Antibody Fv variants against a Methylobacterium carrier domain-containing protein

The target is a carrier domain-containing protein from Methylobacterium, or one domain of it: MTDDSALAALAPLFEEVFGEPVPLTPALTAEDVEGWDSTRMIELIVAVEARFGIKLTTREVDGLSSVGDLAAIIARKAPR

The starting binder is an antibody Fv: VH: QVQLQESGPGLVKPSQTLSLTCSFSGFSSSSGIKMAGWIRQPSGKGLEWLAYISHSDEKHYNPSLKSRLTISKDTSKNQVSLKITSVTAADTAVYFCARASEIGFDYWGQGTLVTVSS VL: DIQMTQSTSSLSASVGDRVTITCRASQRIDKDLAWYQQKPGKAVKLLIYYADLLQSGVPSRFSGSGSGTDYTLTISSLQQEDFATYFCQQGEELPLTFGQGTKLEIK

In silico complex, binder last:
């Protein structure tokens, strides 16, 4: 899948985790989203892994600095 | 263009602490350094990963050296540092710093040789 | 820990040759594998990531393939500047580990 389609697929997961819609852009960071702490990060990673049938490595999680980074990982690893 | 430069003591005596610094340049403040790490190579041998540190200060160490390693960063100086305590001759190697990301180590310094000798 | 094995430590070839370098992981690594090029006195260069994706600025004569435990780096038409040592590296789990390297030498 493409980065753009992965980004679009993330929107419902963010809404589920944060309880409200979050407008997503590739540049969006945890600092831009109110309430995005380590607990919410864990919940988001679990939701992504379950939704896309993938596992993120420790290095991939540690390297996430933006929503665009997460979308790129999903695009690379998700089943076609 | 991204550049990394290692700085180290050259020669360290056994049982001392080896201190290394990596200076980064050519990064924009908005793109930053995602992660930075250290890799070493003894003469004529392969590469051994030592540690990395993320932009959010998550730290990971090679468990074979974990109790001896400390990685840290100073974002105001664009520097990442590594300390190795209680060095022996087995710690003689070329030490590389590298930028890390989810894809691997995409930019490396040229390396700095550290010799541990009495 | 995942051990990475490059069974060939040294390989001789001529300019224009097609060269294949192999790397084997001690367990499945789900394509989380990178290839690096090392030349004396120069910074190490990332060539391939996620087993088969080409890093920006790397010539298209380099390609990667493989899955599971078995991975290859291919240089389709060897150039003078390609004589170097090549390392694979797994990122599937910590500790990150490298293959021993394959030195590509001029015949």

The site comprises the target's helical residues T58, R59, E60, D62, G63, D69, A72, I73, R76 and K77 and its loop residues T57, L64 and S65. Binder residues are marked VH or VL, and unmarked residues belong to the target. Numbering runs sequentially along each chain and follows no antibody scheme. All structures and outcomes here come from computation, not measurement. Each trial edits the parent sequence, meaning the best design so far, and is compared with it.

What happens with K to R at position 34 of VH, in CDR-H1? The variant is predicted to bind about as tightly as the parent sequence, which stays unchanged. VH K34 forms a salt bridge with target D69, whereas the arginine only grazes S65. That bridge appears dispensable, at least when the positive charge remains.

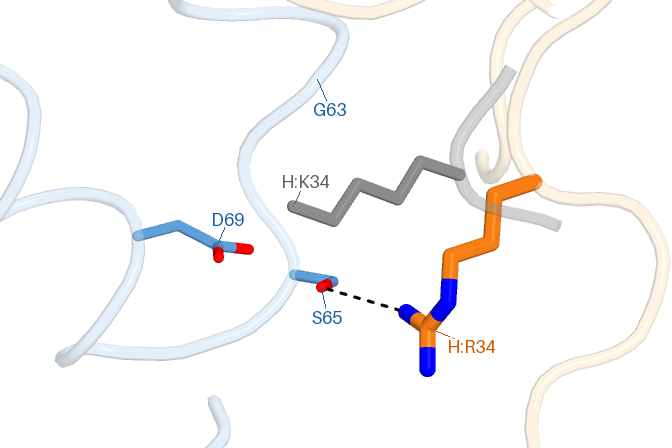
K to R at VH position 34, with the old side chain in gray, the new one in orange and target G63, S65 and D69 in blue. The close-ups each come from a single predicted structure, whose polar contacts are dashed; a bond that most other predictions lack is treated as absent in the text.

How does H to R at position 60 of VH, in CDR-H2, fare? It is predicted to bind far more tightly, and the edit is carried forward. The histidine rests against target T58 and hydrogen-bonds to D62, while the arginine forms a salt bridge with D62. Elsewhere, VH E102 gains a backbone hydrogen bond to R76, and VH H55 loses its bond to the L64 backbone. A long, reliably positive side chain probably suits the D62 carboxylate better than a mostly neutral histidine does.

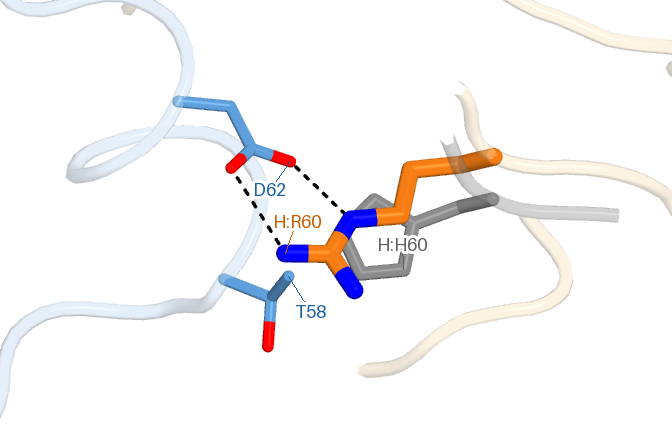
H to R at VH position 60, with target T58 and D62.

What follows from M to E at position 35 of VH, in CDR-H1? The result is inferior by the score, so methionine stays. VH M35 lies against target D62 and G63, but the glutamate makes only faint contact with them and R59. VH E102 also loses its contacts with I73 and R76. The likely problem is that a negative charge replaces nonpolar packing beside the acidic D62.

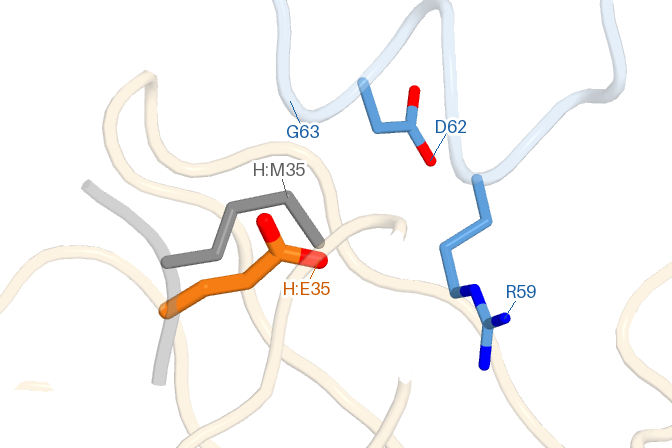
M to E at VH position 35, with target R59, D62 and G63.

What does D to Y at position 32 of VL, in CDR-L1, do? This variant is predicted to bind more weakly and is set aside. The aspartate forms a salt bridge with target R59, though it sits near the similarly charged E60. Tyrosine lies against T57, E60 and K77 and hydrogen-bonds to the latter two, but the bridge disappears, as do backbone hydrogen bonds from CDR-H3 to R59 and R76. The new neutral contacts apparently do not repay those losses.

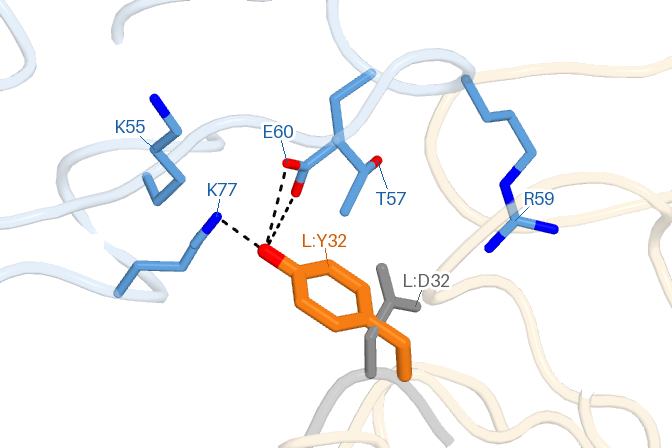
D to Y at VL position 32, with target T57, R59, E60 and K77.

And D to E at position 32 of VL? Glutamate is superior by the score and enters the parent sequence. The salt bridge moves from target R59 to K77, and the side chain meets T57 while remaining near E60. VH H55 regains its bond to the L64 backbone, and R59 gains contact with VH M35 while losing contacts with CDR-H3 and VL L96. The extra methylene plausibly lets the acid reach a better-placed partner.

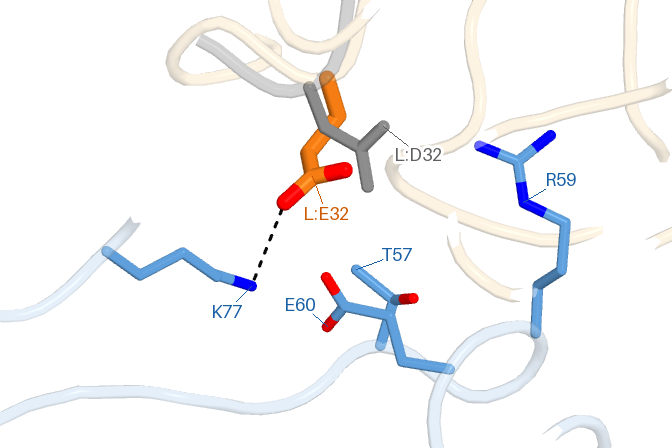
D to E at VL position 32, with target T57, R59, E60 and K77.

How does the design respond to E to I at position 58 of VH, in CDR-H2? It is about level by the score, and the edit is not kept. Isoleucine replaces a negative charge near target D62 with packing against that residue, while VH S54 loses contact with D62 and VH E102 loses its bond to R76. Either the repulsion is mild or these losses offset its removal.

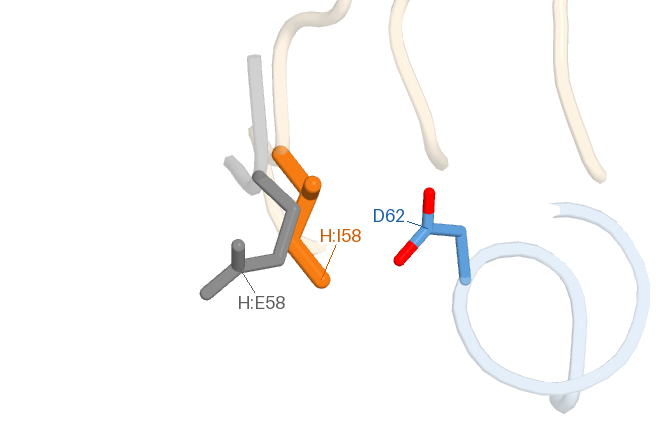
E to I at VH position 58, with target D62.

What is the effect of G to S at position 91 of VL, in CDR-L3? Predicted binding is essentially unchanged, so glycine remains. The glycine only brushes target T57 and R59, whereas serine hydrogen-bonds to R59. Such a bond may gain little because both partners must give up bonds to water to form it.

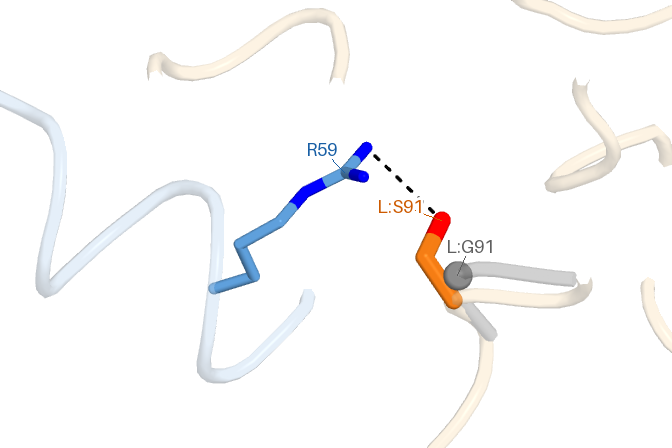
G to S at VL position 91, with target R59.

What comes of E to K at position 102 of VH, in CDR-H3? The lysine variant is predicted to bind more weakly and is dropped. Both side chains contact target E60 and I73, and lysine turns a like-charge approach to D69 into a salt bridge. However, the backbone hydrogen bond to R76 goes, along with the contact between VH M35 and R59. One possible reading is that the nearby basic residues of the target make a positive charge unwelcome despite D69.

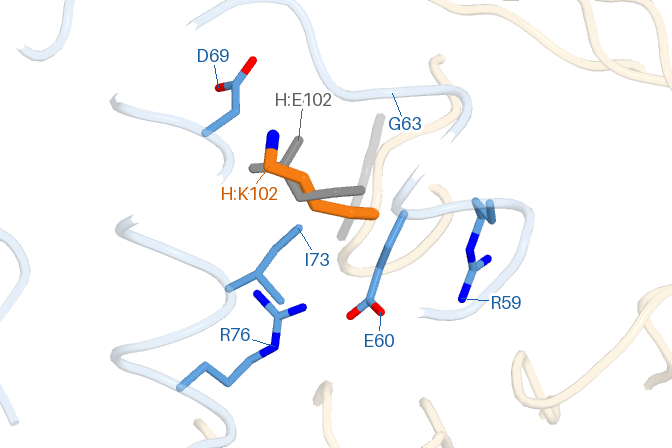
E to K at VH position 102, with target R59, E60, D69, I73 and R76.

How does M to Y at position 35 of VH compare? By the score it is inferior, and the parent sequence stands. Tyrosine keeps the methionine's contacts with target R59, D62 and G63 and adds a hydrogen bond to the R59 backbone. Yet VH E102 loses its hold on I73 and R76, which suggests that the bulky ring fits at the expense of CDR-H3.

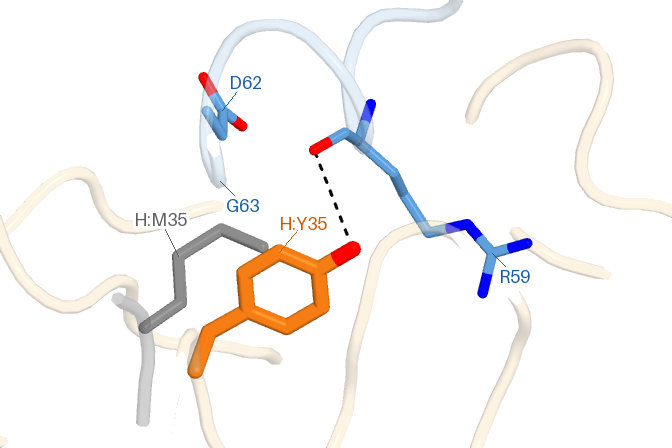
M to Y at VH position 35, with target R59, D62 and G63.

What about E to R at position 32 of VL? This variant is predicted to bind far more weakly, so glutamate stays. VL E32 touches target T57 and pairs with K77, but the arginine variant cannot be placed reliably on the target, so its contacts are unknown. Reversing the charge would presumably turn attraction to K77 into repulsion.

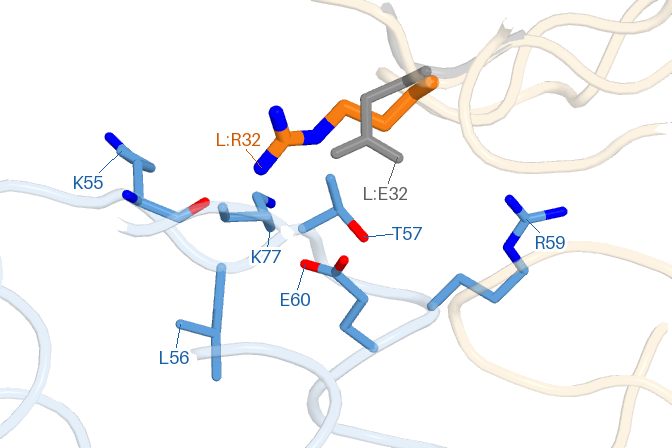
E to R at VL position 32, with the variant laid onto the earlier design's pose beside target T57, R59, E60 and K77.

What does S to A at position 31 of VH, in CDR-H1, bring? The two designs are comparable by the score, and serine is retained. Neither residue holds a steady contact with the target, so the hydroxyl seems to contribute little.

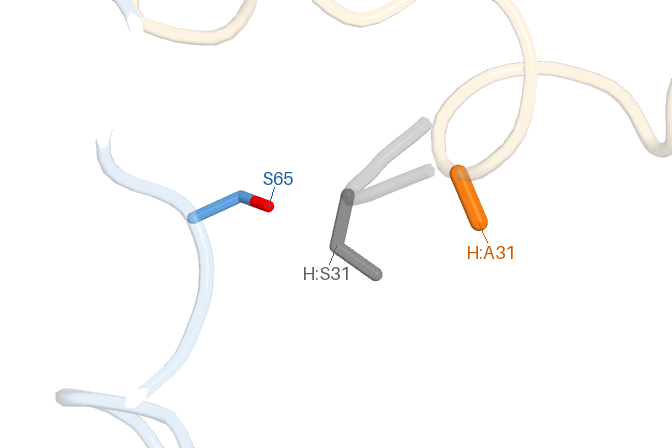
S to A at VH position 31, with target S65.

How does E to F at position 32 of VL turn out? Phenylalanine is far inferior by the score and is not adopted. Its ring lies against target T57 and E60 but cannot replace the glutamate's salt bridge to K77, and VH E102 loses its bond to R76. Together with the tyrosine and arginine variants, this points to a preference for an acid here over added bulk.

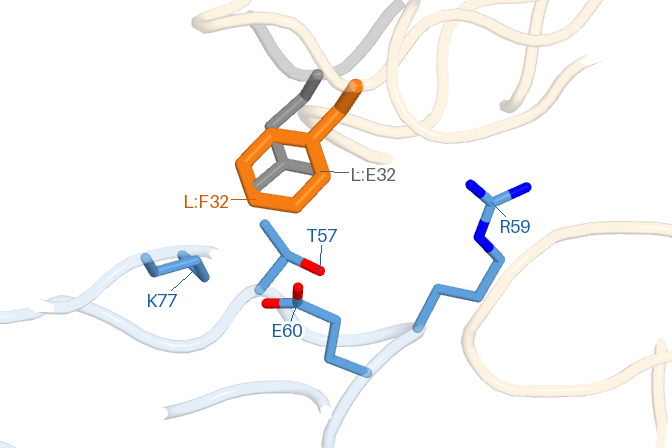
E to F at VL position 32, with target T57, R59, E60 and K77.

What results from Y to D at position 50 of VL, in CDR-L2? The design is predicted to bind more weakly, and tyrosine stays. The ring rests against both target R76 and K77, whereas aspartate contacts R76 alone, forming a salt bridge. Broad aromatic contact with these long side chains seems to be worth more than the added charge pair.

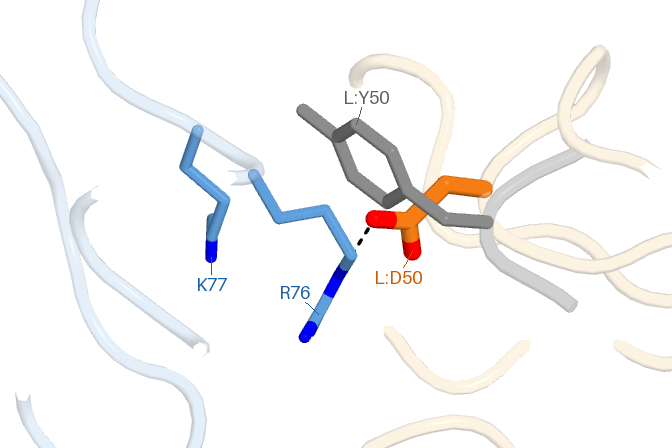
Y to D at VL position 50, with target R76 and K77.

Where does M to I at position 35 of VH lead? The isoleucine variant is predicted to bind more tightly and becomes the parent sequence. It touches target R59, D62 and G63, just as methionine does. Nearby, VH K34 gains contact with G63 and VH H55 with L64, while VH E102 leaves E60. A compact, less flexible nonpolar side chain may seat this patch more snugly, without glutamate's charge or tyrosine's bulk.

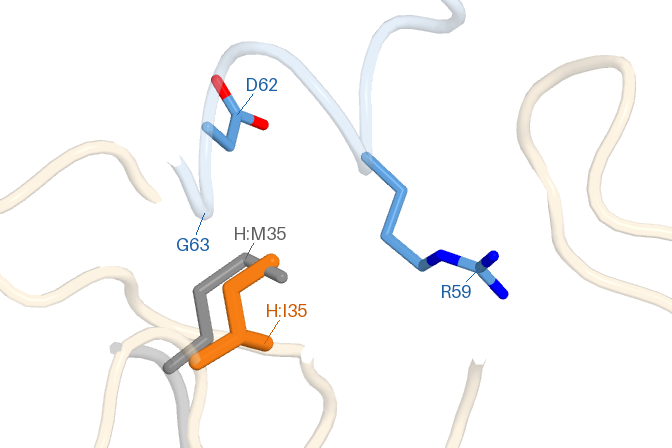
M to I at VH position 35, with target R59, D62 and G63.

What happens with Y to R at position 52 of VH, in CDR-H2? By the score the variant is far inferior, and it is discarded. VH Y52 lies against target R59 and D62 and hydrogen-bonds to D62. With arginine, no trustworthy model of the complex emerges. Losing the ring and placing a positive charge beside R59 are plausible causes, but there are no new contacts to confirm either.

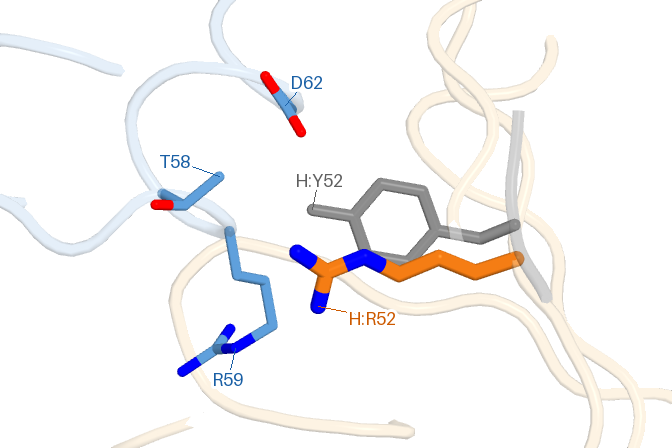
Y to R at VH position 52, with target T58, R59 and D62.

How does E to H at position 92 of VL, in CDR-L3, fare? It is predicted to bind about as tightly as before and is not carried forward. Either side chain only skims target T57, and a few VH packing contacts shift. This position probably lies too near the edge of the interface for the edit to matter.

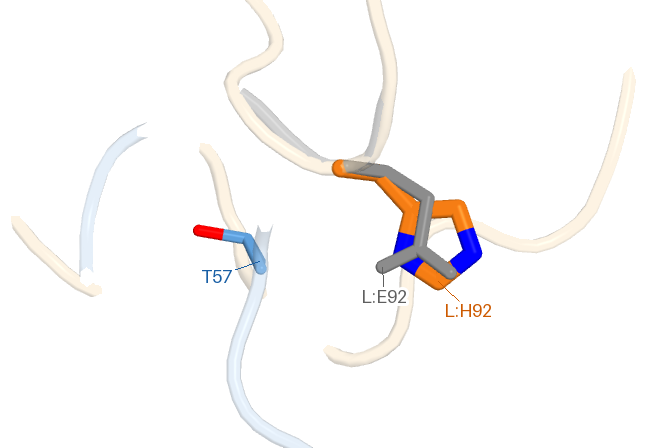
E to H at VL position 92, with target T57.

What is the effect of S to T at position 31 of VH? The variant is neither superior nor inferior by the score, so serine remains. The serine now just brushes target S65, and threonine makes no lasting contact. As with alanine, the position appears indifferent to an exchange of small side chains.

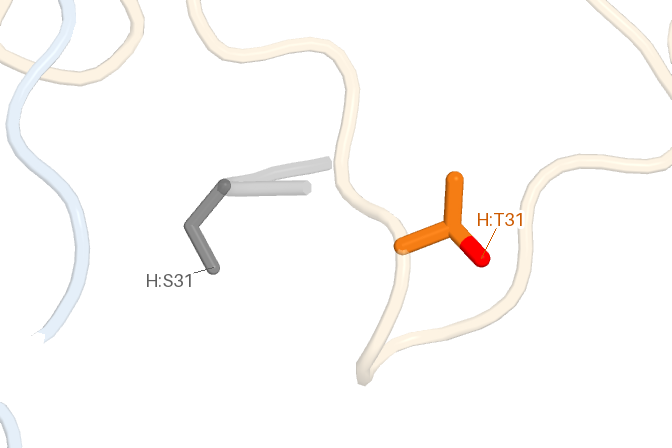
S to T at VH position 31, with the old binder laid onto the new pose and no target residue close enough to draw.

The best design overall carries H to R at position 60 of VH, D to E at position 32 of VL and M to I at position 35 of VH. It is predicted to bind far more tightly than the start, and its interface is modelled with confidence.

Its sequence is: VH: QVQLQESGPGLVKPSQTLSLTCSFSGFSSSSGIKIAGWIRQPSGKGLEWLAYISHSDEKRYNPSLKSRLTISKDTSKNQVSLKITSVTAADTAVYFCARASEIGFDYWGQGTLVTVSS VL: DIQMTQSTSSLSASVGDRVTITCRASQRIDKELAWYQQKPGKAVKLLIYYADLLQSGVPSRFSGSGSGTDYTLTISSLQQEDFATYFCQQGEELPLTFGQGTKLEIK

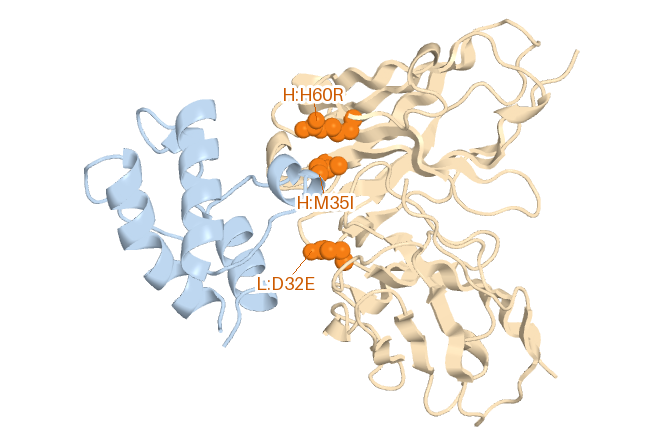
The whole final complex, with the target in pale blue, the binder in pale orange and the side chains that differ from the start as orange spheres.

The predictions favor a binder that holds two patches of this target. Around R59, D62 and G63, they favor arginine at VH position 60 to pair with D62, tyrosine at VH position 52 for packing and a hydrogen bond, and a compact nonpolar residue such as isoleucine at VH position 35. Around R76 and K77, they favor an acid at VL position 32, preferably glutamate to reach K77, and tyrosine at VL position 50 to lie against both residues. Glutamate is also preferred to lysine at VH position 102, beside I73 and R76. The edits tried at VH positions 31, 34 and 58 and VL positions 91 and 92 make little difference.

The predictions argue against a positive charge at VL position 32 or VH positions 52 and 102, an aromatic ring at VL position 32 or VH position 35, and an acid at VH position 35 or VL position 50. They also caution against counting on a new salt bridge or hydrogen bond without checking which contacts it displaces.